# Substitutions in a minibinder for a CARD domain-containing protein

The target is a CARD domain-containing protein from Euacanthomorphacea.

Target sequence, possibly one domain of the protein: TAQEKLFQVRSSFVDKVSDPVLNKLLDELLHCGVLTDSENEVLRAKPRADKARELIDTVRKKGVDASTELIKVLKANDPYCCRELGLC

Starting binder sequence: SEREKIEEILRRLVRIRQYLYDFPAELADEDPNSPEVQRMHEAVRAALSEVKAAQRALEALLQ

The predicted pose of the binder on its target:
């Protein structure tokens, strides 16, 4: 499942995703409703590694549909990273 | 204006999606093999599909 995939790649995601890409993911996930305004505001304020860690955990814990959206948005915004993680 | 009304509906649809994406976490302590729990997950997924379709239709009016 999508959430299982996110759990498996968690460490690599935190290591590899840049801060600019993370901010783009936050905007996209807010726009489609996976993240609330409050979650987006809290996450955006964090340093890169904490932001990545808390983003992937927040989305994964929301389930399959939310996790699928994160993978889709990552593929659209950083297809190289998506392939490198094995999510594409 | 009509545009403003459509945009307000779209904002409300995003809020509905937020509730739908959050709903599965409320089932985390339930028996995942329960037919009732499975039906709830299926209903939420179907609802998400329908809300996305409604958004696409309304967004086309703003083109």
């Amino acid at each position: 499942t999508a959430q299982e995939k996110l759990f498996q790649v968690r460490s690599s995601f935190v290591d590899k995703v840049s801060d600019p890409v993370l901010n783009k993911l936050l905007d996209e996930l807010l726009h489609c409703g996976v993240l609330t305004d409050s979650e987006n505001e809290v996450l955006r304020a964090k340093p890169r590694a904490d932001k990545a860690r808390e983003l992937i955990d927040t989305v994964r814990k929301k389930g399959v549909d939310a996790s699928t959206e994160l993978i889709k948005v990552l593929k659209a915004n950083d297809p190289y990273c998506c392939r490198e993680l094995g999510l594409c | 204006s009509e545009r403003e009304k459509i945009e307000e509906i779209l904002r409300r649809l995003v809020r509905i999606r937020q509730y739908l994406y959050d709903f599965p976490a409320e089932l985390a302590d339930e028996d995942p093999n329960s037919p009732e729990v499975q039906r709830m997950h299926e209903a939420v997924r179907a609802a998400l599909s329908e809300v996305k379709a409604a958004q696409r239709a309304l967004e086309a009016l703003l083109q």

Every structure and every effect on binding described here is a computer prediction, with nothing measured in the lab.

Q: What happens when the binder takes Q to R at position 18, in its first helix, and K to F at position 52, in its second?

A: The mutant comes out far behind the starting design in the prediction. Q18 had hydrogen-bonded to the backbone of the target's L35, and K52 had formed a salt bridge with the target's E69. Now the model cannot place the binder reliably, and either substitution could be responsible.

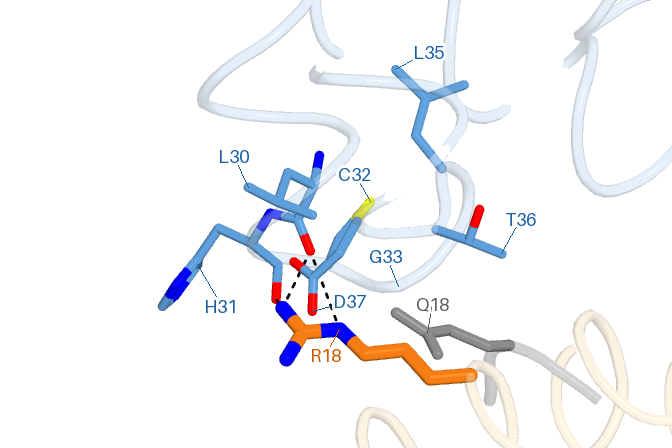
Q to R at position 18, with the old side chain gray, the new one orange and target residues, including G33, L35 and T36, blue. Here and below, any dashes link polar atoms that lie close in one sampled model; the description keeps to bonds found in a majority of the models.

Q: How does K to E at position 5, early in the first helix, fare?

A: It is predicted to boost binding and becomes the running best. Neither side chain makes lasting contact with the target, so the contacts do not explain the gain.

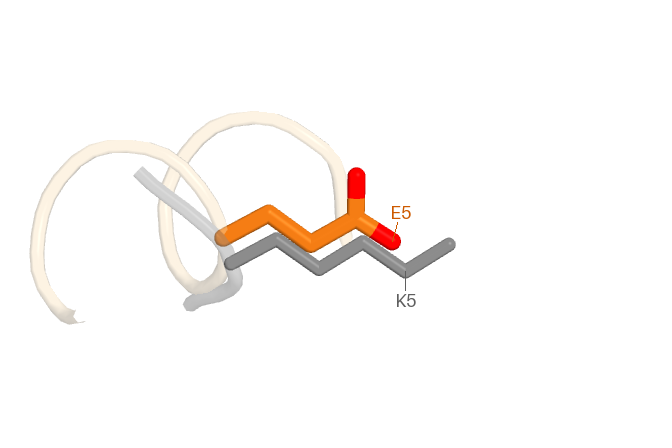
K to E at position 5, with no target residue near enough to draw.

Q: What about D to M at position 22, in the first helix, with K to N at position 52?

A: This pair underperforms badly in silico, leaving no dependable binding arrangement. The binder's D22 had paired with the target's K62, and its K52 with the target's E69. Neutral side chains cannot form those salt bridges, though the cost of each loss cannot be separated.

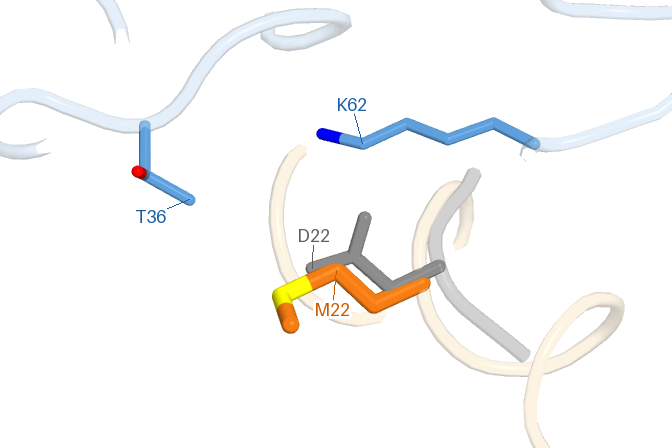
D to M at position 22, beside the target's T36 and K62.

Q: What comes of Y to I at position 21 and its neighbor, D to Y at position 22?

A: The mutant is predicted to bind far worse. The binder's Y21 had spread across the target's G33, V34, D65, A66 and E69, and with both substitutions the binder has no convincing placement. Isoleucine may be a poor stand-in for that broad ring, while tyrosine at 22 adds bulk and removes a salt bridge.

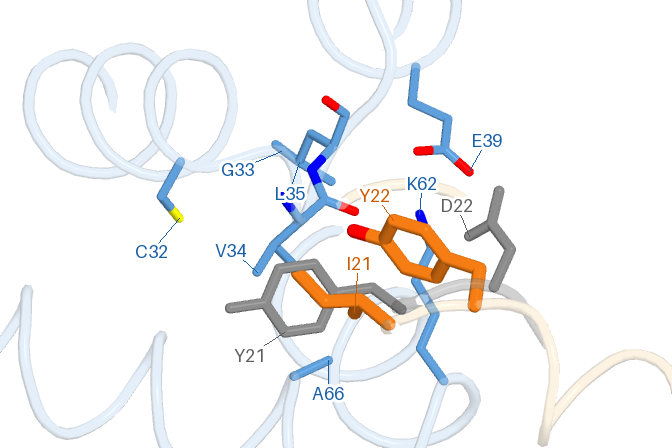
Y to I at position 21 and D to Y at position 22, near the target's G33, V34, E39, K62 and A66.

Q: And Y to F at position 21, on its own?

A: It comes out behind in the prediction. The ring still rests on the target's G33, V34, D65 and A66 but no longer reaches E69. The binder's K52 also loses its salt bridge to that glutamate and sits near the target's like-charged K72. Since only a hydroxyl is removed, that group probably helps organize this edge of the interface.

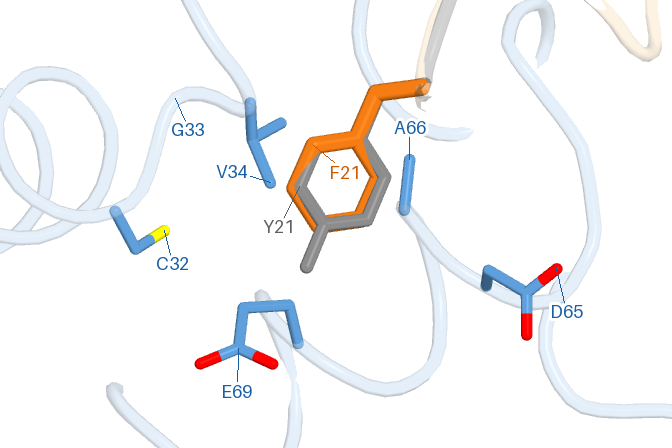
Y to F at position 21, with the target's G33, V34, D65, A66 and E69.

Q: Does A to R at position 25, one helical turn along, make a difference?

A: Predicted binding is essentially unchanged, and the running best keeps alanine. A25 only grazes the target's K61, whereas arginine lies against K61 and K62 and forms a salt bridge with the target's E39. Its positive charge also ends up near that of K62, so repulsion may cancel the benefit.

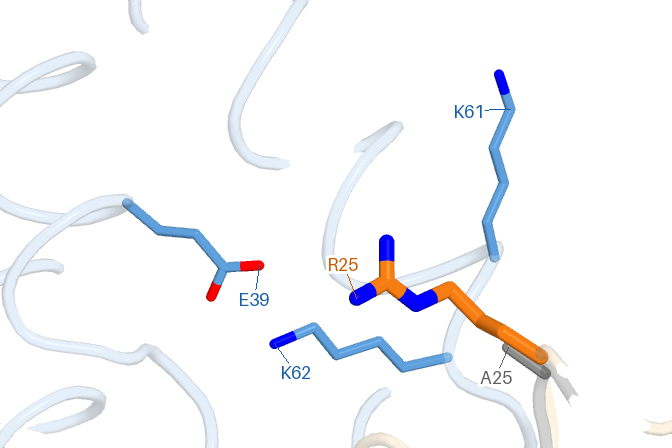
A to R at position 25, with the target's E39, K61 and K62.

Q: What follows from V to R at position 14 and Q to H at position 18, both in the first helix?

A: Together they are predicted to diminish binding. Valine had only brushed the target, while arginine leans on the target's H31 and hydrogen-bonds to its backbone. The binder's H18 keeps glutamine's contact with the target's G33 and T36 but loses the hydrogen bond to the L35 backbone. That loss may outweigh the gain, although neither substitution is tested alone.

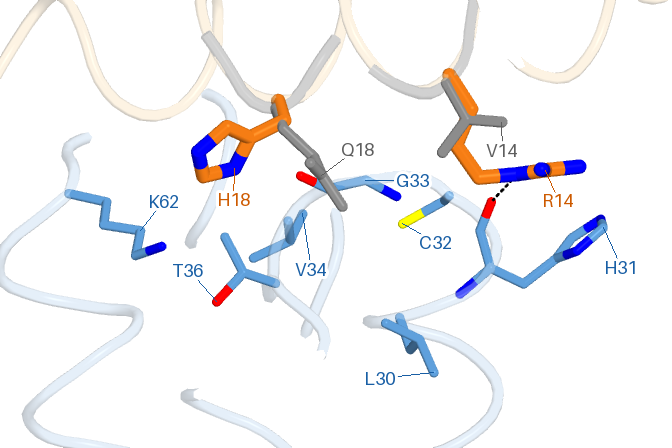
V to R at position 14 and Q to H at position 18, near the target's H31, G33 and T36.

Q: How does the binder respond to R to Y at position 17, on the same helix?

A: By the model, it is much less likely to bind. R17 had rested on the target's C32 and hydrogen-bonded to its backbone, and with tyrosine no trustworthy complex emerges. A wide, rigid ring may fit poorly where the target's helix gives way to a loop.

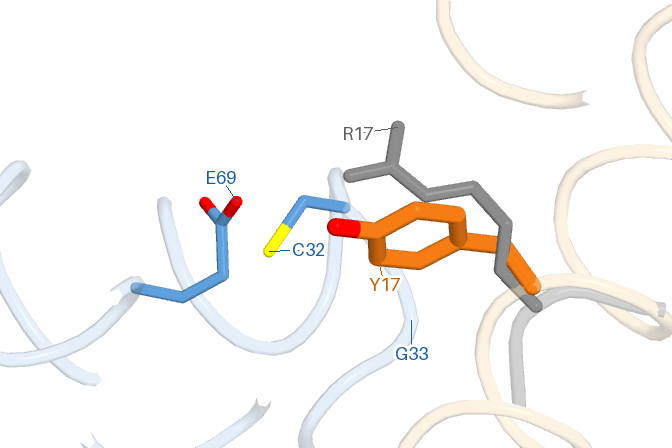
R to Y at position 17, with the target's C32, G33 and E69.

Q: What about R to L at position 17 with D to S at position 22?

A: This mutant outperforms the running best in silico, and both substitutions carry forward. L17 gives up the hydrogen bond to the target's C32, and S22 the salt bridge to its K62, leaving only light touches. The repulsion between the binder's D22 and the target's E39 disappears too.

Elsewhere, the binder's Q18 gains a backbone-to-backbone hydrogen bond with the target's G33 and settles against L35. The binder's Q55 bonds to the target's H31 backbone, while its Y21 loses touch with the target's E69. Smaller side chains may let the helix sit more snugly on the loop, but the credit belongs to the pair.

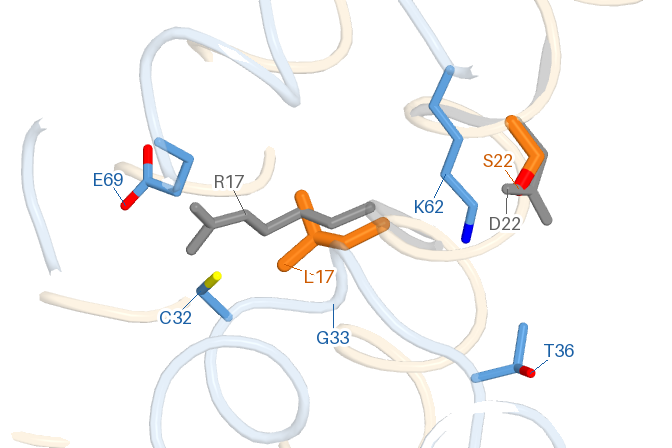
R to L at position 17 and D to S at position 22, near the target's C32, G33, T36 and K62.

Q: What is the effect of P to L at position 24, within the first helix?

A: The mutant is predicted to bind better and takes over as the running best. Proline had skimmed the target's K62, and leucine only skims K61 and K62. However, the binder's A25 now nestles against both lysines and its D29 forms a salt bridge with K61, while its Q55 and E59 lose hydrogen bonds to the target's H31. Proline disrupts helical hydrogen bonding, so replacing it plausibly reshapes this stretch toward the target.

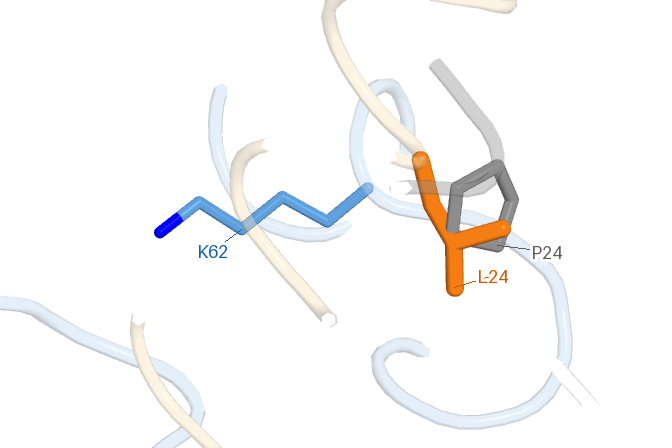
P to L at position 24, beside the target's K62.

Q: Where does V to E at position 14 leave the binder?

A: It comes out behind in the prediction. Valine lightly touches the target's L30, H31 and G33, whereas glutamate presses against H31 and hydrogen-bonds to it. The new bond may not repay the cost of drawing a charged group partly out of water.

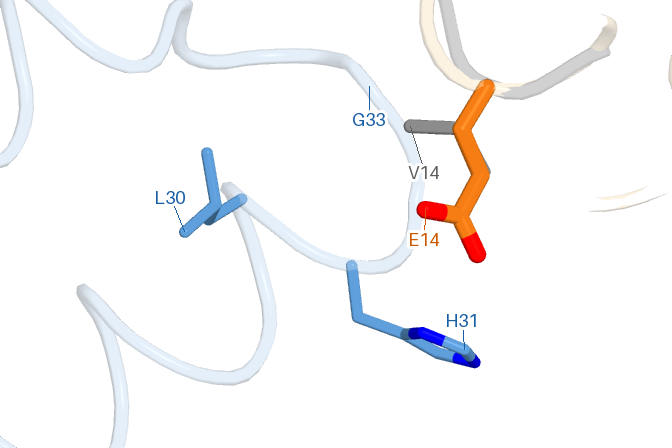
V to E at position 14, with the target's L30, H31 and G33.

Q: What if the second helix takes L to R at position 48 and K to G at position 52?

A: Binding is predicted to diminish sharply, and the binder's position becomes uncertain. L48 had lain against the target's D65, and K52 had paired with its E69. Arginine may disturb the first contact, while glycine removes the second and tends to loosen helices. Either or both could account for the drop.

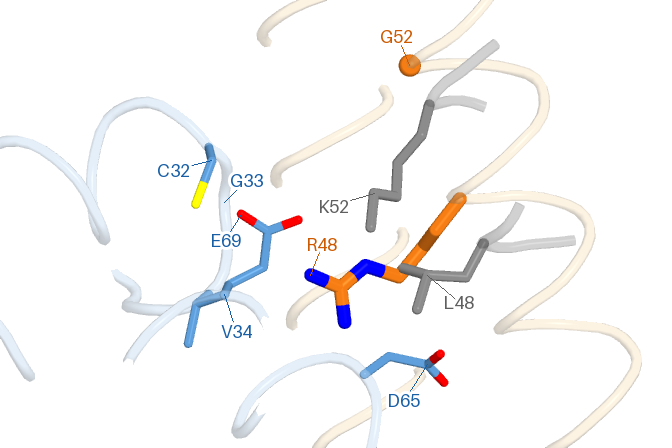
L to R at position 48 and K to G at position 52, near the target's V34, D65 and E69.

Q: How does Y to S at position 21 compare with the running best?

A: It underperforms by a wide margin in silico, with no well-defined complex. Serine has a hydroxyl but is too short to cover the target's G33, V34, D65 and A66 as tyrosine does. Alongside the milder setback with phenylalanine, this suggests that the ring does most of the work.

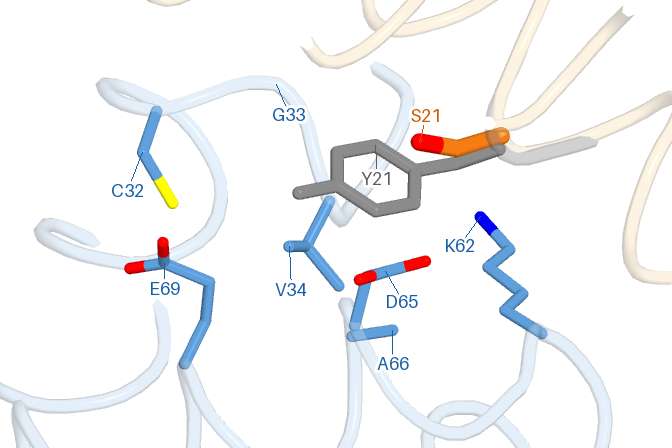
Y to S at position 21, with the target's G33, V34, D65 and A66.

Q: What does R to P at position 15, midway along the first helix, do?

A: The model makes this mutant far less likely to bind and cannot settle on where it sits. The salt bridge from the binder's R15 to the target's D37 is no longer possible. Proline probably also distorts the helix carrying Q18 and Y21, so the lost charge may be only part of the cause.

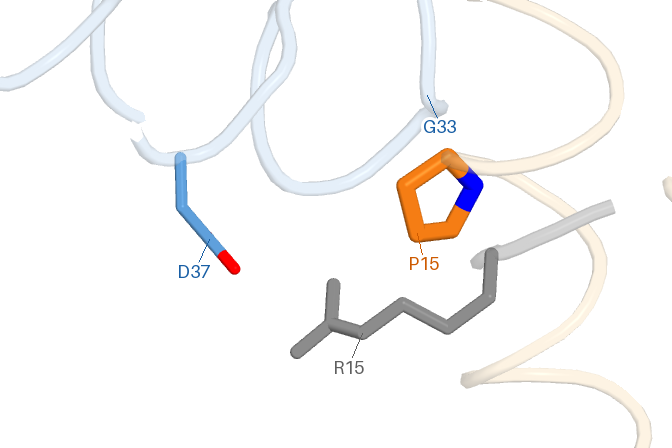
R to P at position 15, with the target's G33 and D37.

Q: And V to A at position 14?

A: The mutant is predicted to bind worse. Alanine still brushes the target's H31 and G33 but falls short of L30. Given that glutamate also trails valine, a moderately sized hydrophobic side chain seems useful here even when its contact is faint.

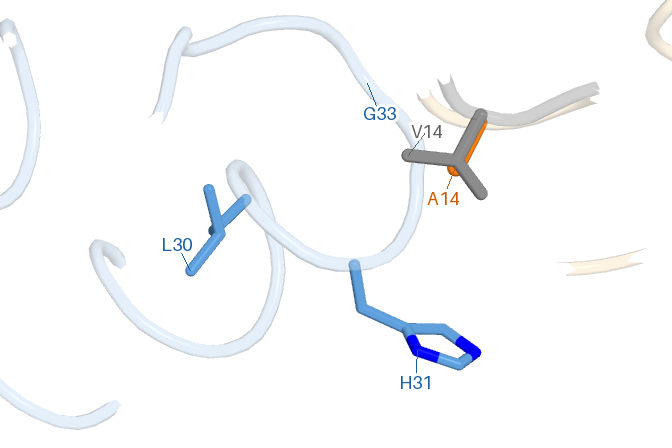
V to A at position 14, with the target's L30, H31 and G33.

Q: What happens with A to D at position 28, late in the first helix?

A: It underperforms in silico. Alanine had just reached the target's K61, while aspartate hydrogen-bonds to the target's V64 backbone and approaches its negatively charged D65. The binder's L17, L24 and R45 gain packing, but its A25 and D29 lose their hold on K61, and its Q18 loses the backbone bond to the target's G33. Repulsion may be nudging the binder into a less favorable position.

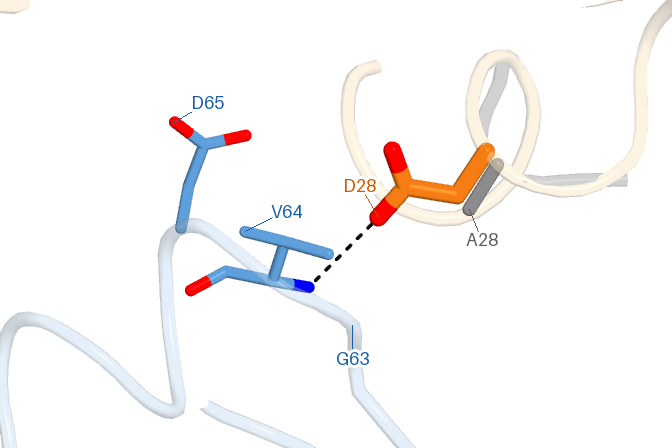
A to D at position 28, with the target's G63, V64 and D65.

Q: How does Y to F at position 21 fare alongside R to S at position 45, in the second helix?

A: The pair comes out far behind in the prediction, without a reliable docking arrangement. Y21 had covered the target's G33, V34, D65 and A66, and the binder's R45 had formed a salt bridge with D65. Phenylalanine alone costs less, which hints that the salt bridge matters, though that comparison comes from an earlier design.

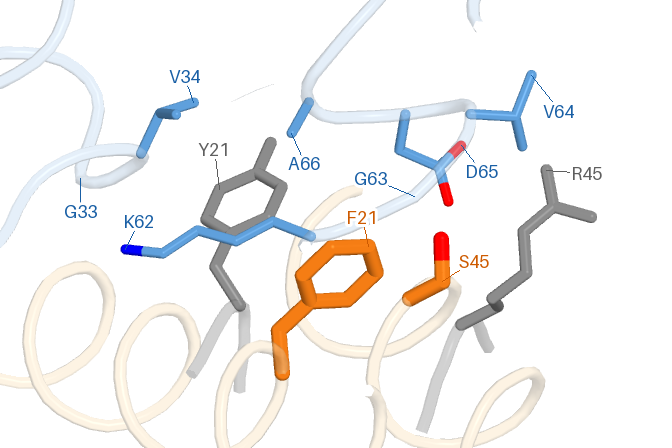
Y to F at position 21 and R to S at position 45, near the target's G33, V34, D65 and A66.

Q: What is the result of Q to W at position 18?

A: Predicted binding diminishes greatly. Tryptophan keeps contact with the target's G33 and T36, retains a hydrogen bond to the L35 backbone and newly reaches L30 and D37. It loses glutamine's packing against L35 and the backbone bond to G33. The bulky ring may hold the helix off the loop, suggesting that close fit matters more than reach.

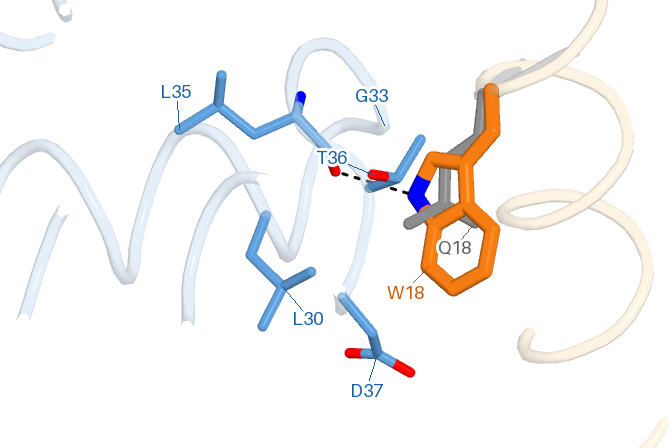
Q to W at position 18, with the target's L30, G33, L35, T36 and D37.

The best design overall carries K to E at position 5, R to L at position 17, D to S at position 22 and P to L at position 24. It is predicted to bind far better than the start, with a confidently modelled interface.

Final binder sequence: SEREEIEEILRRLVRILQYLYSFLAELADEDPNSPEVQRMHEAVRAALSEVKAAQRALEALLQ

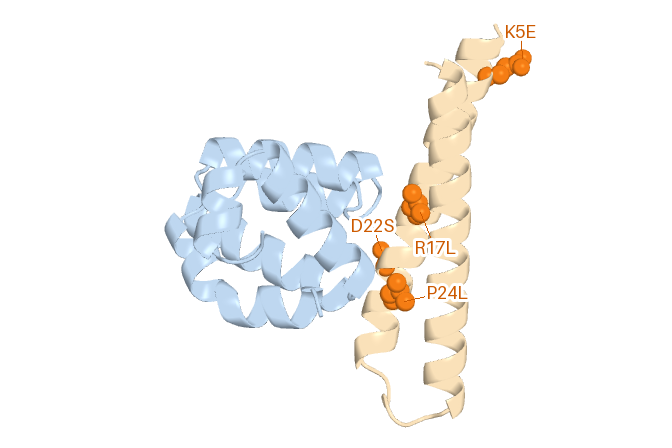
The final complex, with the target pale blue, the binder pale orange and side chains that differ from the start as orange spheres.

The predictions favor a binder whose first helix fits closely against the target's loop from G33 to T36. Glutamine at binder position 18 bonds to that loop's backbone, and tyrosine at 21 spans from the loop to the target's D65 and A66. Around them, the binder's R15, D29, R45 and K52 meet opposite charges on the target's D37, K61, D65 and E69, respectively, while its A25 and L48 supply nonpolar packing. The separate worth of each salt bridge remains uncertain.

The model also prefers valine at binder position 14, leucine at 17 together with serine at 22, leucine over proline at 24 and, for unclear reasons, glutamate at 5. It disfavors bulky aromatics at 17 or 18, trimming the tyrosine at 21, proline within the first helix, an acid at 28 near the target's D65, and combinations that strip the positive charge from binder position 45 or 52.